# Antibody recognition of an orphan protein from Pseudoalteromonas tunicata

The target is an orphan protein from the marine bacterium Pseudoalteromonas tunicata, or possibly one domain of it.

Target sequence: MKKTDKKMNTAVIKQLNALCDELTFTLTGFRYVSHTLEAKSTQYAITVLLYFDTPENKDAAQLKKGEIVALIQSLLLPTGLTVNEKEIKWLIE

The binder is an antibody Fv with heavy (HC) and light (LC) chains.

Starting sequences: VH: DVKLVESGGGLVKLGGSLKLSCAASGFDFSDSRMSWVRQTPEKRLELVAVISALSINKYYPDTVKGRFTISRDNAQNTLYLQMSSLKSEDTALYYCARVETQEIQGLDYWGQGTTLTVSS VL: DVVMTQTPLSLPVSLGDQASISCRSSQSLLDSGGETYLHWYLQKPGQSPKLLIYKVSNRFSGVPDRFSGSGSGTDFTLKISRVEAEDLGVYFCSQSDKVNYTFGGGTKLEIK

Modelled complex:
């Protein structure tokens, strides 16, 4: 992994740690957040993975999808990464 | 080394106000949940307030809700507790504590505390 | 709020004895994902509480293996296999429910 890729990944991890704390505060059954980061020429493609303990709790959290997507977008804005609903995966641990 | 240092305690009259501070070092404060916990003269431990890393969410037990405000300054690595309408029941040793939110989901590091005494 | 009840309130022991402290919750602490966030703290004289055991049975960093935790549902136990002088203090159990943390009343370990 290139030095610049490591710096970008470190910046993303910091923002996602803060996201993780906010989501564990409000979402029943939320466990953790992870991501994948793919270097593409001069840009990065990110996927954000949200993990829940049960399908029921995951489905309940998706009633707040708009708020959660907006929060992720706000947190990742300083990194220059674009994240919309399609880059966010809702998973069971 | 995780270090939490509380300050601002003192003697305050009934109905008065006081602001506590907690200086944090040795960890990434800006991505950590933080809390205030008090220990009464009877040595019971009671949660006072919790604040999320970005201050988006706060929690207060009913005993202090409406009277106490938790806040943080992530640029200064400092946690605050603004207390108002103080009652005799608020007399306690006030601890700043970090909340670990992934593996433990609980209070993993505590400061040494600062004492609030509410007099009549 | 989940009420945590500890027994005994005071536990006098001789050095080298086994000690056992009970903690009971007003409702099951088993969450929807199969986890139980029941923790134990030790407050030595003149000190702040320090995390001892987390999630029922996991020793926190630096905690000697003479400390062990067990239990499930509403009933939990902390055991000290051979009490040493540095184990003196007040033991608290606690539970974590996302943002609300409640504590037992404490058990004072007294060495004769």

The site centres on a helical stretch of the target that presents K14, A18, the acidic pair D21 and E22, and the aromatic F25. At the outset, HC R33 forms a salt bridge with target D21, while HC S52 and HC N57, both in CDR-H2, hydrogen-bond to target E22 and lie against F25. CDR-L1 reaches target R31 and D53.

Numbering is sequential along each chain, and the template is the best design so far. All structures and binding changes are computed predictions, unconfirmed by measurement.

## 1. HC R33->E + HC S52->T + HC N57->L

In silico, this variant's affinity falls far below that of the starting template. No reliable pose emerges. Glutamate at HC 33 would face target D21 with a like charge, and leucine at HC 57 cannot make the side-chain hydrogen bond to target E22. Either could hurt, as could the branched threonine, but their effects are not separated here.

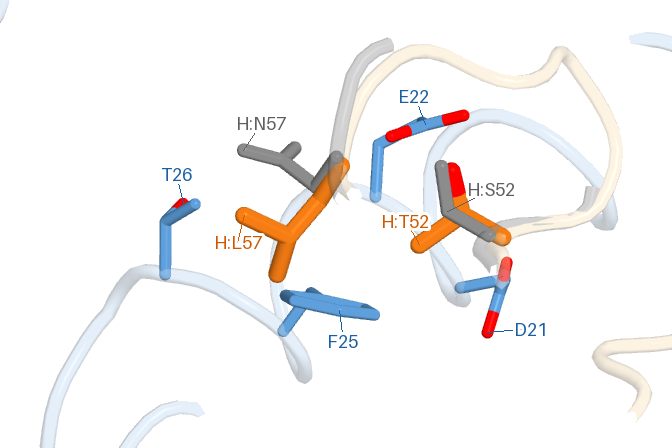
HC N57->L and HC S52->T laid onto the earlier pose near target D21, E22 and F25, with old side chains gray, new ones orange and target residues blue. Throughout, dashed lines are the polar contacts of just the one model drawn; the discussion ignores those that don't recur across predictions.

## 2. LC K98->G

The modelled interaction of LC K98->G keeps about the strength of the template, which stays. The lysine only grazes target T24, L27 and F30, and glycine makes no lasting contact, so this side chain appears to contribute little.

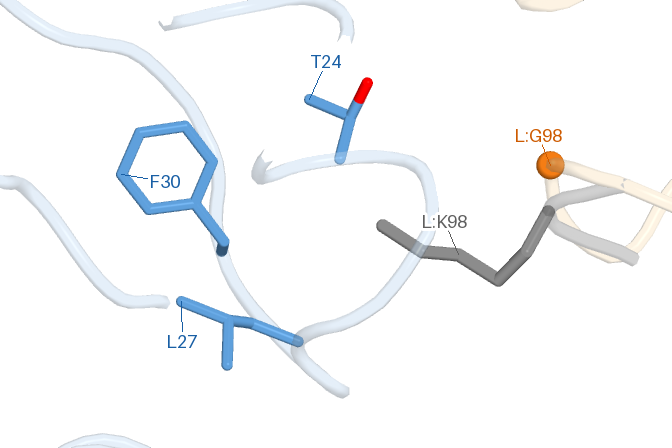
LC K98->G beside target T24, L27 and F30.

## 3. HC A53->M

HC A53->M is predicted to strengthen binding, and the variant becomes the template. Like alanine, methionine rests against target A18 and D21 and hydrogen-bonds to D21 through its backbone. Its longer, flexible side chain may cover the helix surface more fully.

Nearby, HC D31 trades its contacts with target N17 for a salt bridge to K14, and HC L54 loses its packing against target E22, so the gain may be partly indirect.

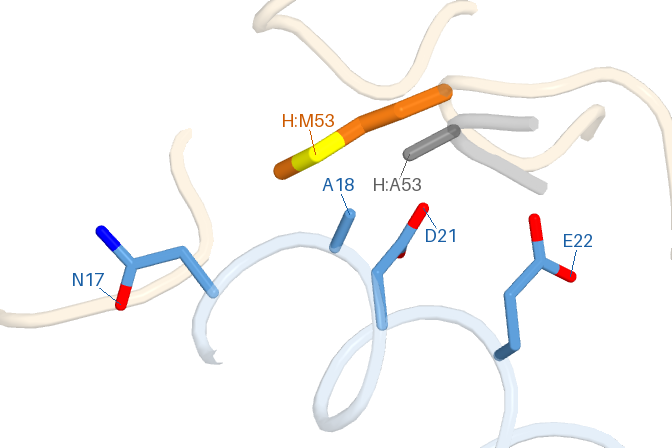
HC A53->M with target N17, A18, D21 and E22.

## 4. HC I56->R

The computed affinity of HC I56->R is on par with the template, and isoleucine is retained. Arginine still leans on target E22 and also reaches L71. LC K98 gains a hydrogen bond to the target F30 backbone, while HC M53 loses contact with target A18. These changes may offset one another.

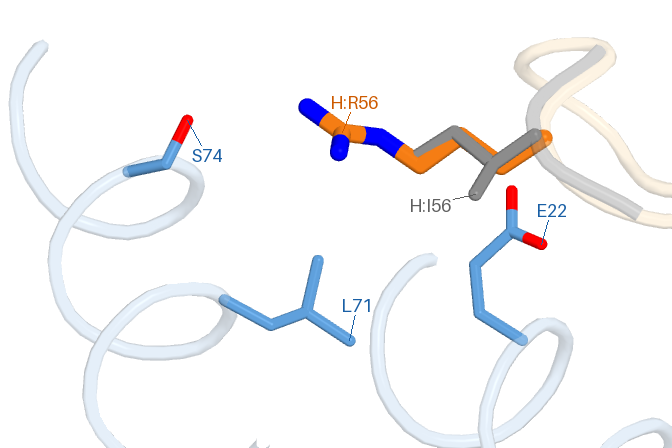
HC I56->R near target E22, L71 and S74.

## 5. LC S32->K

With LC S32->K, the predicted interaction holds roughly level, and the template stands. In the template, serine only brushes target R31 and D53. Lysine is just as loosely placed near target D53, T54 and N57, and forms no salt bridge despite the nearby acid.

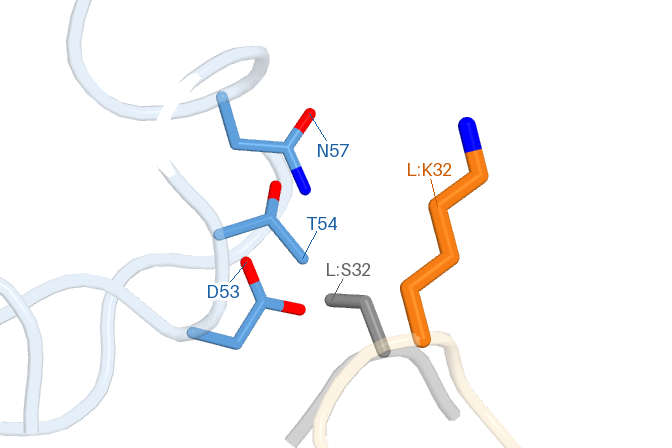
LC S32->K near target D53, T54 and N57, with the old binder laid onto the new pose.

## 6. HC I51->V + HC S52->R + HC S55->D

Together these replacements are predicted to weaken binding greatly, and they are dropped. Arginine at HC 52 gives up serine's hydrogen bond to target E22 for a salt bridge to D21 and a hydrogen bond to T24. The other new residues make no steady contact.

The pose shifts: HC R33 and LC V99 come away from target F25, and HC D31 loses its salt bridge to target K14. Attractive new contacts apparently fail to repay the disturbance, though no single replacement can be blamed.

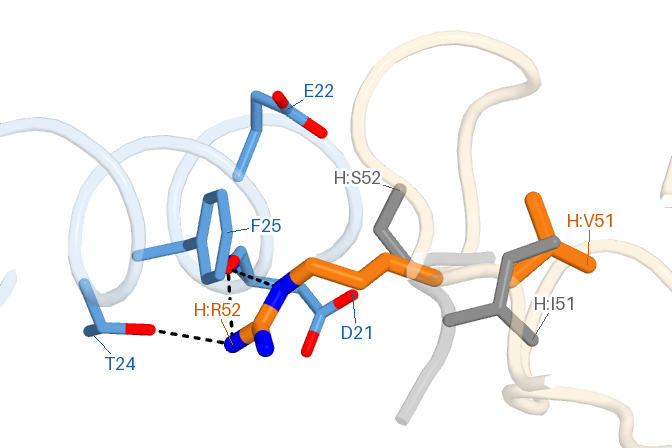
HC S52->R and HC I51->V with target D21, E22, T24 and F25.

## 7. HC S52->R + HC N57->Y + LC S32->L

In silico, this variant's affinity declines steeply, so the template remains. Its pose is too uncertain to assign contacts. Bulky side chains replace the compact HC residues that bond to target E22 beside F25, and crowding there is a plausible cause.

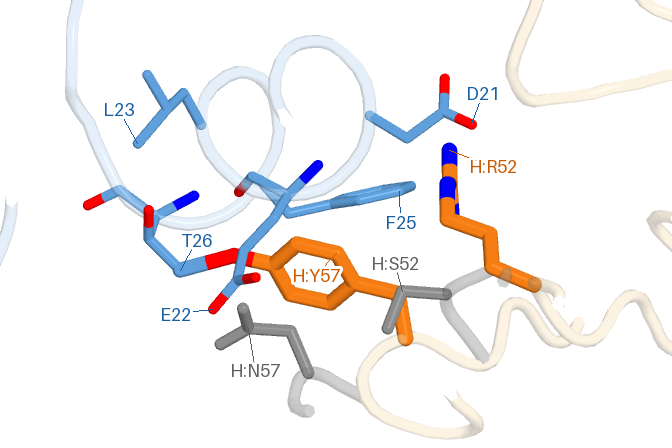
HC N57->Y and HC S52->R near target D21, E22, F25 and T26.

## 8. HC N57->L

The modelled interaction of HC N57->L loses much of the template's strength, and asparagine stays. No dependable pose is found. Asparagine both touches target F25 and hydrogen-bonds to E22. Leucine is similar in size but has no polar group, which suggests that the amide matters. This replacement alone could account for the loss in variant 1, without showing its companions there to be harmless.

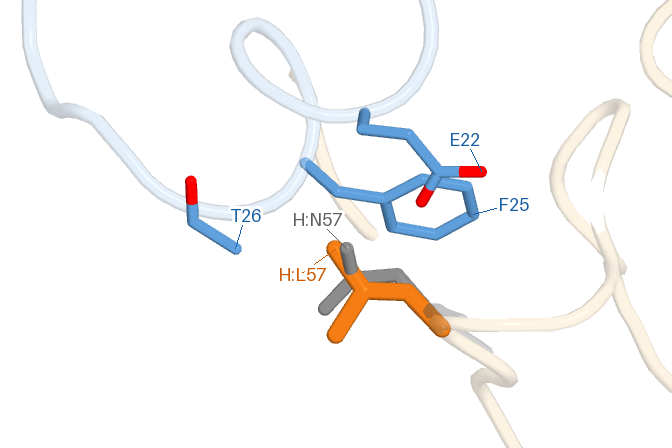
HC N57->L beside target E22, F25 and T26.

## 9. LC S32->D

LC S32->D is expected to leave binding much as it is, and is not adopted. Aspartate hydrogen-bonds to target N57, but both it and LC D31 now lie near the like charge of target D53. With neither charge making a clear difference, LC 32 looks like a tolerant rim position.

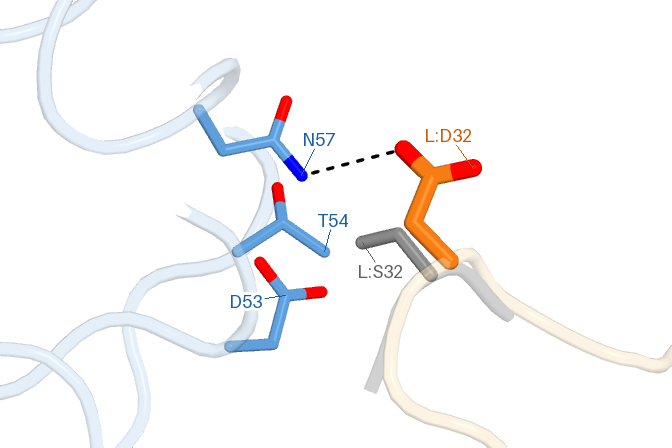
LC S32->D near target D53, T54 and N57, with the old binder laid onto the new pose.

## 10. HC V50->F

The computed affinity of HC V50->F drops far below the template's, and valine is kept. Valine sits against target F25, whereas the variant has no trustworthy pose. Aromatic rings can pair favorably, but this one probably takes space that the target's ring needs.

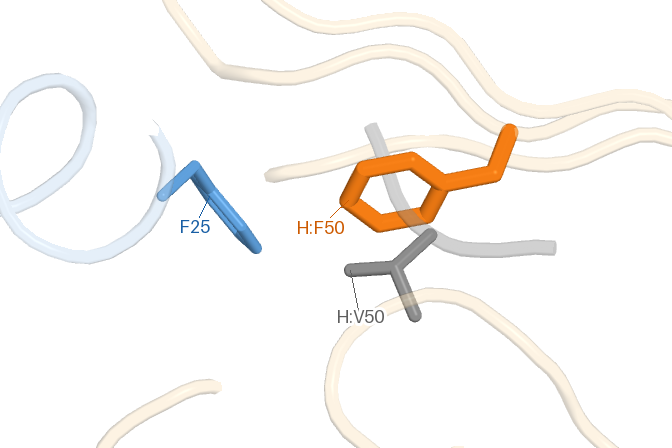
HC V50->F beside target F25.

## 11. HC K58->T

The predicted interaction of HC K58->T gains strength, making this variant the template. Lysine and threonine alike only skim target F25, so the contacts do not explain the gain.

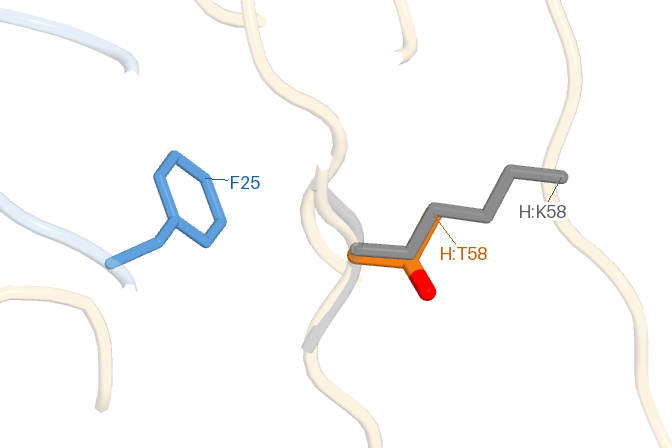
HC K58->T near target F25.

## 12. HC L54->P + HC N57->M + LC G33->F

The predicted effect of these replacements is much weaker binding, and none is kept. The pose is unresolved. Proline lacks the backbone NH with which HC L54 presumably bonds to target E22, and methionine lacks the amide of HC N57. Phenylalanine adds bulk near target R31 and E93. Lost bonding to target E22 is a likely contributor.

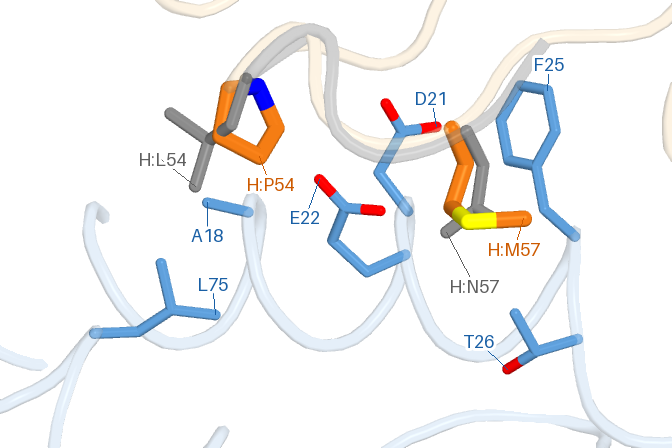
HC N57->M and HC L54->P with target A18, E22, F25 and L75.

## 13. HC D31->W

In silico, the affinity of HC D31->W roughly matches the template, which is unchanged. Aspartate's salt bridge to target K14 gives way to tryptophan lying across K14, Q15 and A18. Broader surface contact seems to compensate for the lost charge pair.

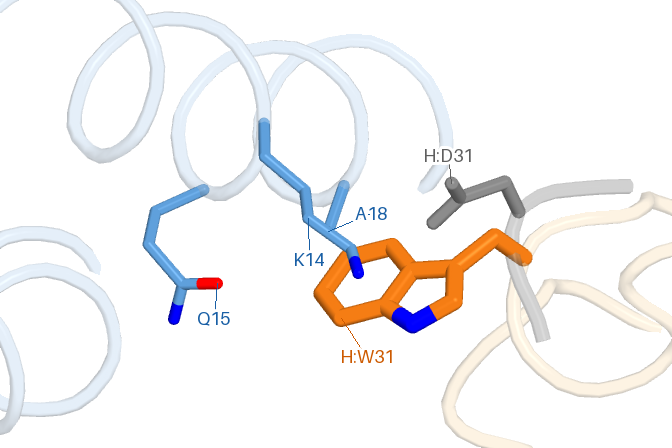
HC D31->W with target K14, Q15 and A18.

## 14. HC S52->L

The modelled interaction of HC S52->L is far weaker than the template's, so serine stays. Leucine touches target D21, E22 and F25 but cannot reproduce serine's hydrogen bond to E22. HC L54 also loses its backbone bond to that glutamate, and HC R33 and HC V50 part from target F25.

New contacts from HC S30 and HC L54 do not make up the difference. In line with the arginine variants, HC 52 appears to have little room for a large side chain.

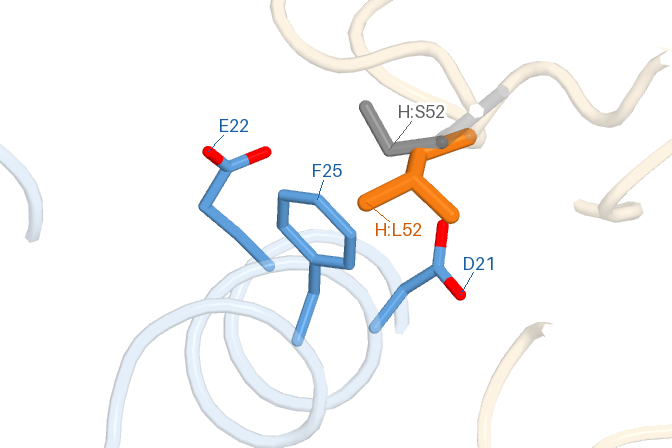
HC S52->L with target D21, E22 and F25.

## 15. HC S55->A + HC E100->D + HC L107->I

These replacements are predicted to strengthen binding, and all enter the template. HC 55 remains at the fringe of target E22, while HC 100 and HC 107, in CDR-H3, have no stable target contact before or after. The contacts offer no explanation, and the credit belongs to the set.

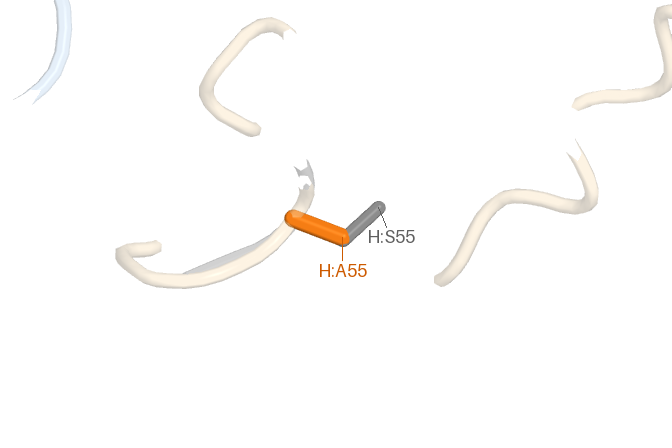
HC S55->A, with no target residue close enough to be drawn.

## 16. HC M53->K + HC L54->W + HC N57->W

This variant's computed affinity falls sharply relative to the template, and it is set aside. No credible pose is obtained. Lysine puts a charge where methionine meets target A18 and D21, and the tryptophans add bulk near target L75, E22 and F25. Losing HC N57 may be enough, judging by variant 8, so the other replacements cannot be assessed.

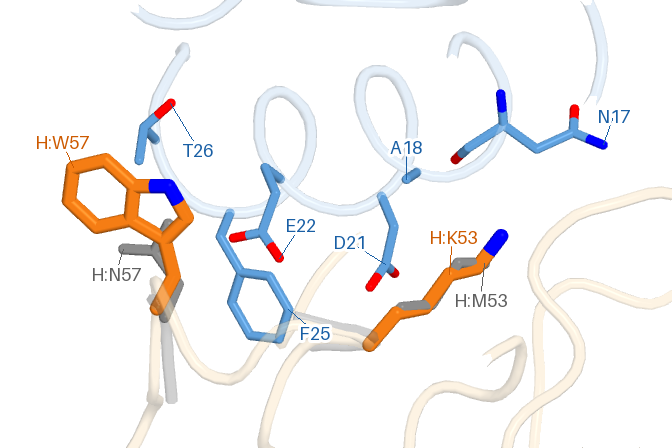
HC M53->K and HC N57->W near target A18, D21, E22 and F25.

## The resulting design

The best design is variant 15, which carries HC A53->M + HC S55->A + HC K58->T + HC E100->D + HC L107->I. It is predicted to bind far better than the start, and its interface is modelled with confidence.

Final sequences: VH: DVKLVESGGGLVKLGGSLKLSCAASGFDFSDSRMSWVRQTPEKRLELVAVISMLAINTYYPDTVKGRFTISRDNAQNTLYLQMSSLKSEDTALYYCARVDTQEIQGIDYWGQGTTLTVSS VL: DVVMTQTPLSLPVSLGDQASISCRSSQSLLDSGGETYLHWYLQKPGQSPKLLIYKVSNRFSGVPDRFSGSGSGTDFTLKISRVEAEDLGVYFCSQSDKVNYTFGGGTKLEIK

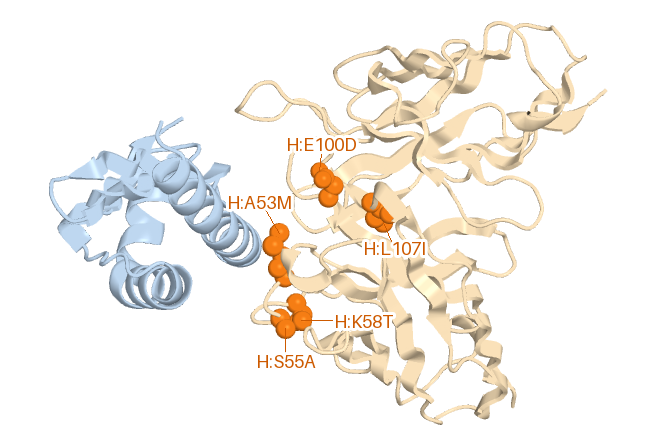
The final complex, with the target pale blue, the binder pale orange and side chains that differ from the start as orange spheres.

## What this target wants

The predictions favor a binder that surrounds target F25 closely while giving D21 and E22 polar partners. HC R33 supplies a positive charge for target D21, although it is never replaced alone. Target E22 is best served by a small hydroxyl side chain at HC 52, an amide at HC 57 and an available backbone NH at HC 54. A compact hydrophobic residue at HC 50 suits target F25, alongside HC Y59 and LC V99, and methionine is preferred to alanine at HC 53.

HC 31, HC 56, LC 32 and LC 98 tolerate the replacements tried without clear benefit, while some predicted gains arise at positions with little direct contact, such as HC 58. The changes to avoid are added bulk at HC 50 or HC 52 and loss of the hydrogen bonds to target E22.